Nanobody variants against a Campylobacterales Fe2+/Zn2+ uptake regulation protein

The target, Fe2+/Zn2+ uptake regulation protein (possibly one domain of it): MKLIEQIKNSGLKATPSRVELLESLYLSNSPQSYEDIRNNFSMDKATFYRNMATFEEKGFISSIESPDKRRYYEYVDKKHAHFFCLSCGNIECLREKIFELENYQIETITVKGYCPKCIKKDEV

The starting nanobody, numbered sequentially along its chain: QVQLVESGGGLVQAGGSLRLSCAVSGRTVDDVISGWFRQAPGKEREFVATISPSGAAALYADSVKGRFTISRDTAKNMVFLQMNSLKIEDTALYYCAVTEYSYKRGFRTPPGYDYWGQGTQVTVSS

Backbone model:
Amino acid sequence: MKLIEQIKNSGLKATPSRVELLESLYLSNSPQSYEDIRNNFSMDKATFYRNMATFEEKGFISSIESPDKRRYYEYVDKKHAHFFCLSCGNIECLREKIFELENYQIETITVKGYCPKCIKKDEV
Amino acid sequence: QVQLVESGGGLVQAGGSLRLSCAVSGRTVDDVISGWFRQAPGKEREFVATISPSGAAALYADSVKGRFTISRDTAKNMVFLQMNSLKIEDTALYYCAVTEYSYKRGFRTPPGYDYWGQGTQVTVSS
Repeated sequence: MKLIEQIKNSGLKATPSRVELLESLYLSNSPQSYEDIRNNFSMDKATFYRNMATFEEKGFISSIESPDKRRYYEYVDKKHAHFFCLSCGNIECLREKIFELENYQIETITVKGYCPKCIKKDEV
Repeated sequence: QVQLVESGGGLVQAGGSLRLSCAVSGRTVDDVISGWFRQAPGKEREFVATISPSGAAALYADSVKGRFTISRDTAKNMVFLQMNSLKIEDTALYYCAVTEYSYKRGFRTPPGYDYWGQGTQVTVSS
């Protein structure tokens, strides 16, 4: 089902800006902050956050707060874990890793540490 | 029976422009994620650009941002790559690729795409 049809089925109007924003998040490999995205859109900050709140309410996206208190957003399709680099602040999706605890309902999984790039910098 | 046929490649001087075309059959461009990849001699196939089924969103490799534009024409069922300010480093075999929805969302990598064209050669001379 196309994203436009999914937006309409949720009861939202599929405006050009909503379609563009949601499809951009869908195409992205990693969670996106306002700062990561802002140069790709003519949308102002207030409109961006209003759309994010609406999309999250409807279940299209989830929000993630990084250790540096910056908020990131991603398209929701399947639950997965995130890795946060404590040195450079990069956030990565761990889609290929399976995180299960029998008889527990896991809502989120966050892995913190140092990414390979930052480990190499410390060794030099 | 999905088939992709690229055209528009050729020899062009550095700084010049070229437009690649990809004719899509067996699917409509409105129903697929479309991308361009390239492969230089001795290198792996690398991501160039991808465009959403609606055409509303596009992603680019950092090396081509601001110089290349991916687009599509739904009436002709074609995908395009406009390449401006070409550099010698852009010399490669350029592939068109399409895929339907993927929950893994690997649209910047070759495994993310199910269908591929044969490629069209772009050669940039000094």

The complexes are modeled, so every structure and binding outcome here is a prediction rather than a measurement.

The first round is S52D+R108Y, and the predicted outcome for target engagement is a loss. In the starting design, our baseline, Ser52 in CDR2 hydrogen-bonds to and packs against the target's Glu23, while Arg108 in CDR3 rests on its Asn29. The variant has no reliable docking pose. An aspartate facing a glutamate could be repelled, though the swaps cannot be separated here.

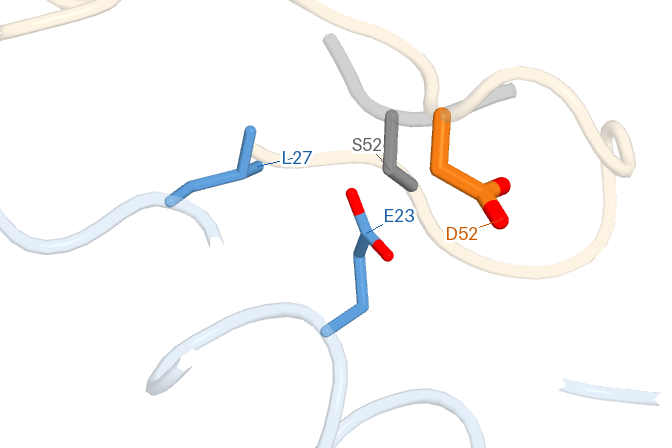
S52D near the target's Glu23 and Leu27, with the old side chain gray, the new one orange and target residues blue. The close-ups each come from a single predicted structure, whose polar contacts are dashed; the description keeps to bonds found in a majority of the models.

Putting D30M+Y101F in the binder likely leaves it on par with the baseline. Asp30 in CDR1 only grazes the target's Lys2, and methionine finds no lasting contact. In CDR3, Phe101 packs on the target's Tyr26 as the tyrosine did, suggesting that the hydroxyl is dispensable. Ser52 also picks up the target's Leu27, but neither swap is kept.

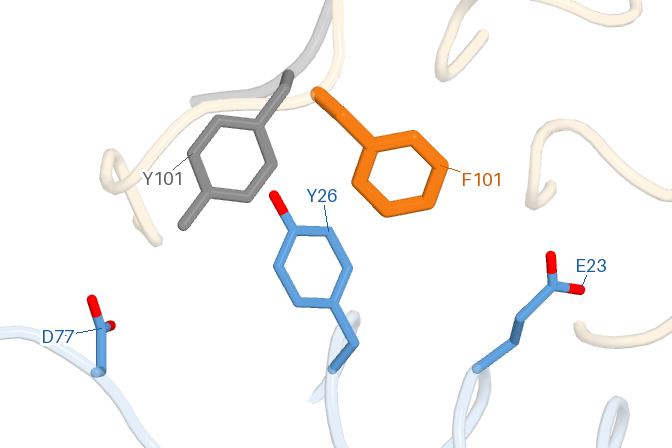
Y101F with the target's Glu23, Tyr26 and Asp77.

For A58L+F107Y, predicted binding is lower. Ala58 in CDR2 brushes the target's Leu27, and Phe107 in CDR3 lies against both Tyr26 and Leu27. The variant cannot be placed with confidence. Leucine may be too bulky, or a hydroxyl may sit badly on that largely nonpolar patch. The baseline stands.

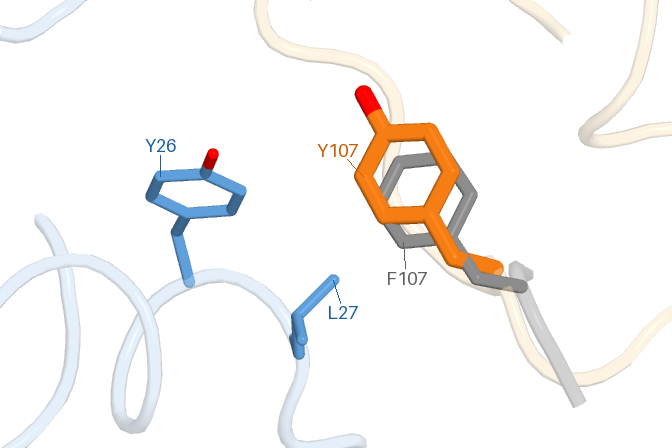
F107Y with the target's Tyr26 and Leu27.

With D30S, the modeled grip neither tightens nor loosens. Serine skims the target's Lys2 just as aspartate did. The charge at this CDR1 position seems to matter little, probably because the neighboring Asp31 supplies the salt bridge to that lysine. Asp30 stays.

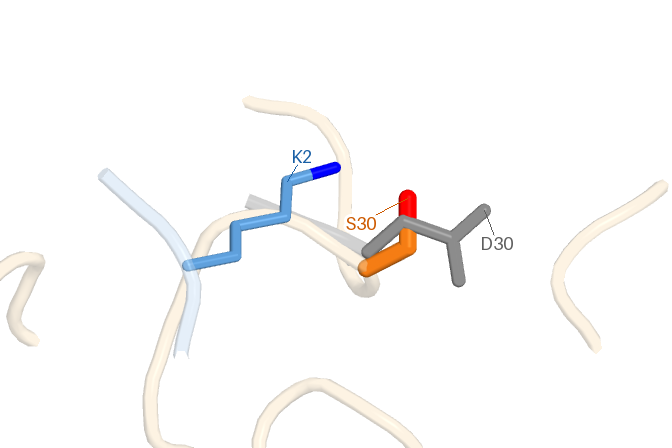
D30S beside the target's Lys2.

As for S102I, computed binding suffers. Ser102 in CDR3 makes only glancing contact with the target's Tyr26, yet isoleucine there leaves the complex without a dependable pose. A large, beta-branched side chain may crowd the loop or restrict its backbone. The swap is dropped.

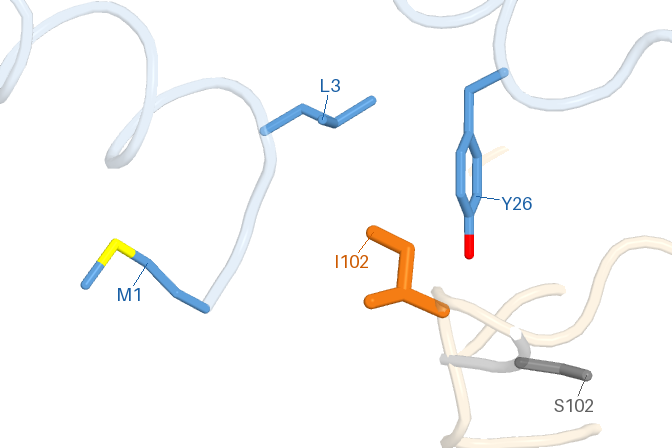
S102I laid onto the earlier design's pose, with the target's Met1, Leu3 and Tyr26.

In terms of binding, I33Q+Y101N is predicted to be inferior to the baseline. Ile33 in CDR1 lies at the edge of the target's Tyr26 and Leu27, and Tyr101 packs on Tyr26. No convincing pose emerges for the variant. Both swaps put a polar amide where a hydrophobic surface was, so either could be responsible, and neither is kept.

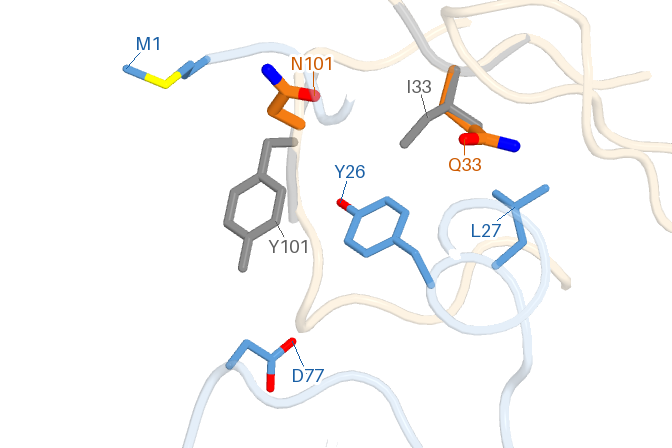
Y101N and I33Q laid onto the earlier design's pose, with the target's Met1, Tyr26, Leu27 and Asp77.

The predicted result of T50F+Y103F is a loss. Thr50 in CDR2 just reaches the target's Leu27, while Tyr103 in CDR3 leans on its Lys78. The variant's placement is uncertain, so we have no new contacts to read. A phenyl ring may not fit where threonine did, or the tyrosine hydroxyl may be missed. The baseline is unchanged.

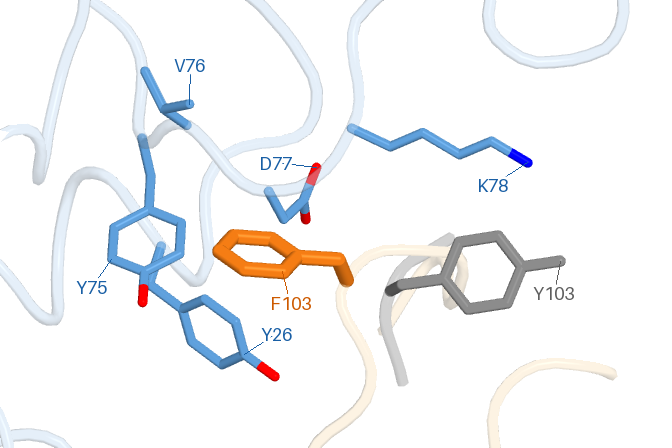
Y103F laid onto the earlier design's pose, with the target's Tyr26, Tyr75, Val76, Asp77 and Lys78.

S52L+A56G is expected to make a poorer binder than the baseline. Both sites are in CDR2, facing a target helix: Ser52 bonds to Glu23, and Ala56 packs on Val19 and Glu20. Leucine has no hydroxyl to offer, and glycine removes the packing methyl group. Either might explain why the variant fails to dock convincingly, and both are discarded.

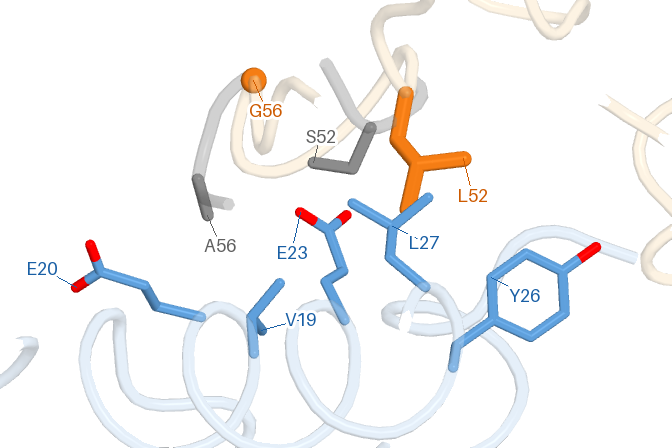
S52L and A56G with the target's Val19, Glu20, Glu23, Tyr26 and Leu27.

For Y101W+Y103F, predicted binding holds steady. The larger Trp101 spreads from the target's Tyr26 onto Leu3 and Glu23, while Phe103 gives up Lys78 and only brushes Tyr26. A gain and a loss may be canceling. Since Phe103 is tolerated here, T50F becomes the likelier culprit in the earlier pair. Neither swap is adopted.

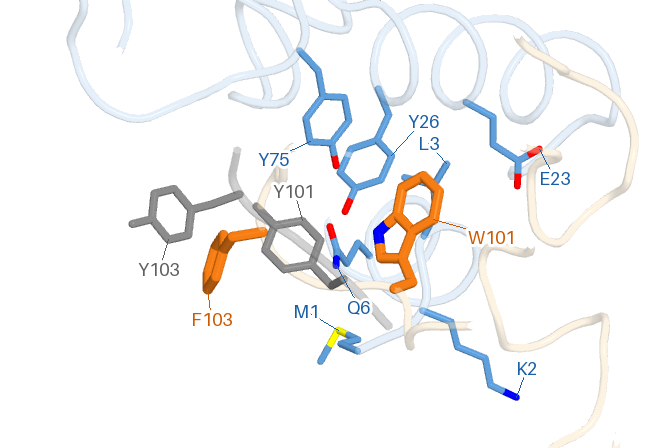
Y101W and Y103F with the target's Met1, Lys2, Leu3, Gln6, Glu23, Tyr26 and Tyr75.

The modeled grip of the Y101F+Y103E variant tightens. Phe101 keeps the packing on the target's Tyr26 and adds Leu3, a good match for a nonpolar ring. Glu103 trades the tyrosine's packing on Lys78 for light contact with Asp77 and Lys78. Y101F made no difference when paired with D30M, which hints that the glutamate helps, perhaps through attraction to the lysine, but it is not tested alone. This variant becomes the baseline.

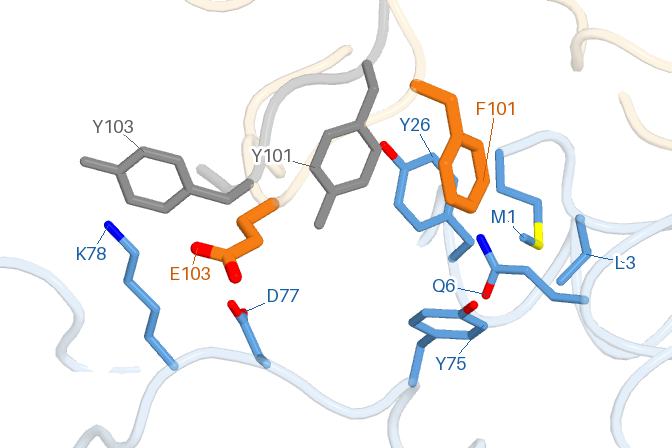
Y101F and Y103E with the target's Met1, Leu3, Gln6, Tyr26, Tyr75, Asp77 and Lys78.

With S102G, computed binding improves. In the current baseline the backbone of Ser102 hydrogen-bonds to the target's Tyr26, and glycine preserves that bond. The difference appears further along CDR3, where Lys104 now hydrogen-bonds to the backbone of the target's Leu25, Tyr26 and Ser28, at the end of the helix. Glycine probably lets the loop settle into a shape that delivers the lysine there, which would also fit the poor showing of isoleucine. Gly102 is carried forward.

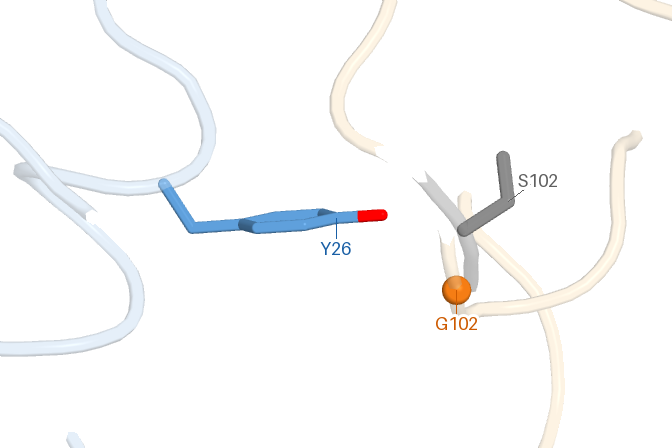
S102G beside the target's Tyr26.

S52D on its own is predicted to make the binder far inferior to the baseline. Serine's hydrogen bond and packing with the target's Glu23 give way to a complex with no trustworthy pose. This time the aspartate is the only change, and the simplest reading is that it replaces a hydrogen-bond donor with a repelling charge. Ser52 stays.

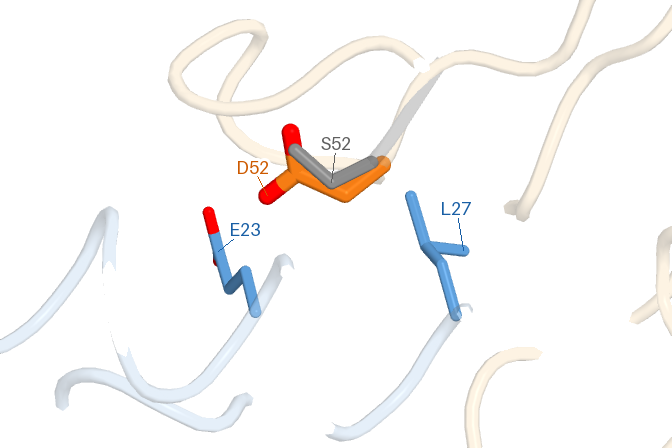
S52D with the target's Glu23 and Leu27.

The outcome of G102S+F107Y is a large loss in predicted engagement. Ser102 keeps the backbone bond to the target's Tyr26, and Tyr107 still packs on Tyr26 and Leu27, even adding a hydrogen bond to Tyr26. But Lys104 loses its bond to the target's Leu25 backbone and its packing on Asp77. Undoing the helpful glycine probably accounts for some of the drop, while the tyrosine's share is unclear. Both swaps are rejected.

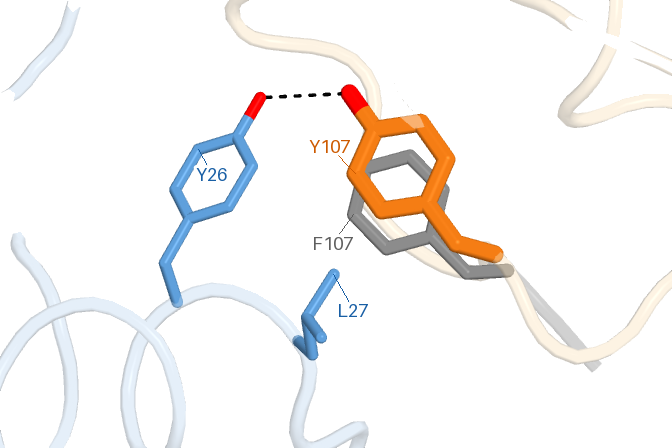
F107Y with the target's Tyr26 and Leu27.

A56N+F101D likely gives a much poorer binder than the baseline. Ala56 packed on the target's Glu20, whereas asparagine only skims Val19, Glu20 and Glu23. Asp101 has no stable contact where the ring covered Leu3 and Tyr26. The disruption spreads: Ser54 loses its backbone bond to Glu23, and Lys104 lets go of the Leu25 and Tyr26 backbone. The binder's Arg105 gains packing and a salt bridge with Asp77, apparently too little to compensate. Losing the ring is a plausible cause, though not an isolated one, and the baseline remains.

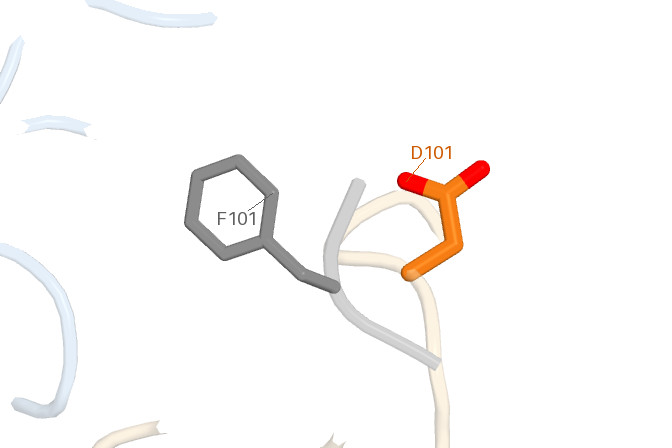
F101D with the old binder laid onto the new pose and no target residue close enough to draw.

For A58T+G106N, predicted binding is higher. Thr58 in CDR2 touches the target's Leu27 as lightly as alanine did, though the binder's Thr50 now packs against that leucine. In CDR3, Gly106 merely grazed the target's Asn29, and asparagine forms a hydrogen bond to it. Amides pair well as donor and acceptor, so that bond is an attractive explanation, but the swaps share the credit. Both are kept.

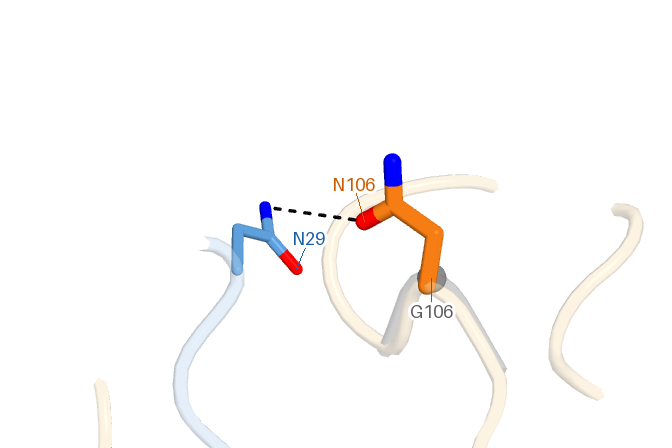
G106N beside the target's Asn29.

The best design overall is therefore A58T+Y101F+S102G+Y103E+G106N. It is predicted to bind far better than the start, with moderate confidence in the modeled interface.

Its sequence is: QVQLVESGGGLVQAGGSLRLSCAVSGRTVDDVISGWFRQAPGKEREFVATISPSGAATLYADSVKGRFTISRDTAKNMVFLQMNSLKIEDTALYYCAVTEFGEKRNFRTPPGYDYWGQGTQVTVSS

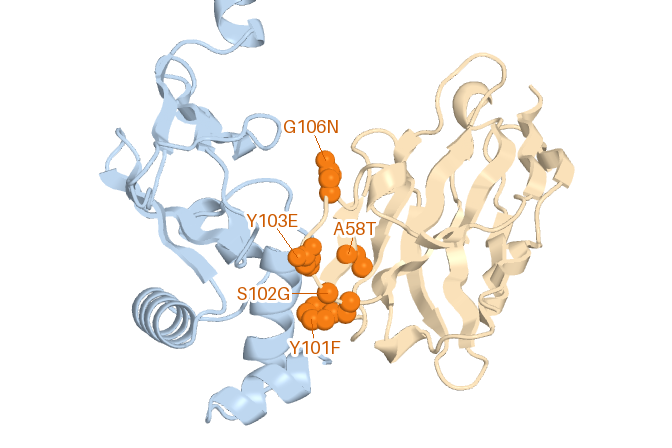
The whole final complex, with the target pale blue, the binder pale orange and side chains that differ from the start as orange spheres.

On this target, the predictions favor nonpolar cover for Tyr26 and Leu27, surrounded by well-placed polar contacts. The binder's Phe101 and Phe107 provide the rings, with Phe101 also reaching Leu3, and Ile33, Thr50 and Leu59 fill in around them. Position 101 accommodates phenylalanine, tyrosine or tryptophan. Along the target helix, Glu23 is best met by small hydroxyl donors, Ser52 and Ser54, with Ala56 and Ala57 packing close by.

In CDR3, the models prefer glycine at 102, which seems to let Lys104 bond to the target backbone at Leu25, Tyr26 and Ser28. Complementary groups complete the rim: in the final model Glu103 forms a salt bridge with the target's Lys78, Asp31 pairs with Lys2, and Asn106 and Arg108 meet Asn29. Position 30 appears to matter little.

The clearest things to avoid, by these predictions, are an acid at 52 and bulk at 102. Small polar residues at 101, tyrosine at 107, changes to Ile33 or Ala56, and large side chains at 50, 52 or 58 also deserve caution, although each was tried only alongside another swap.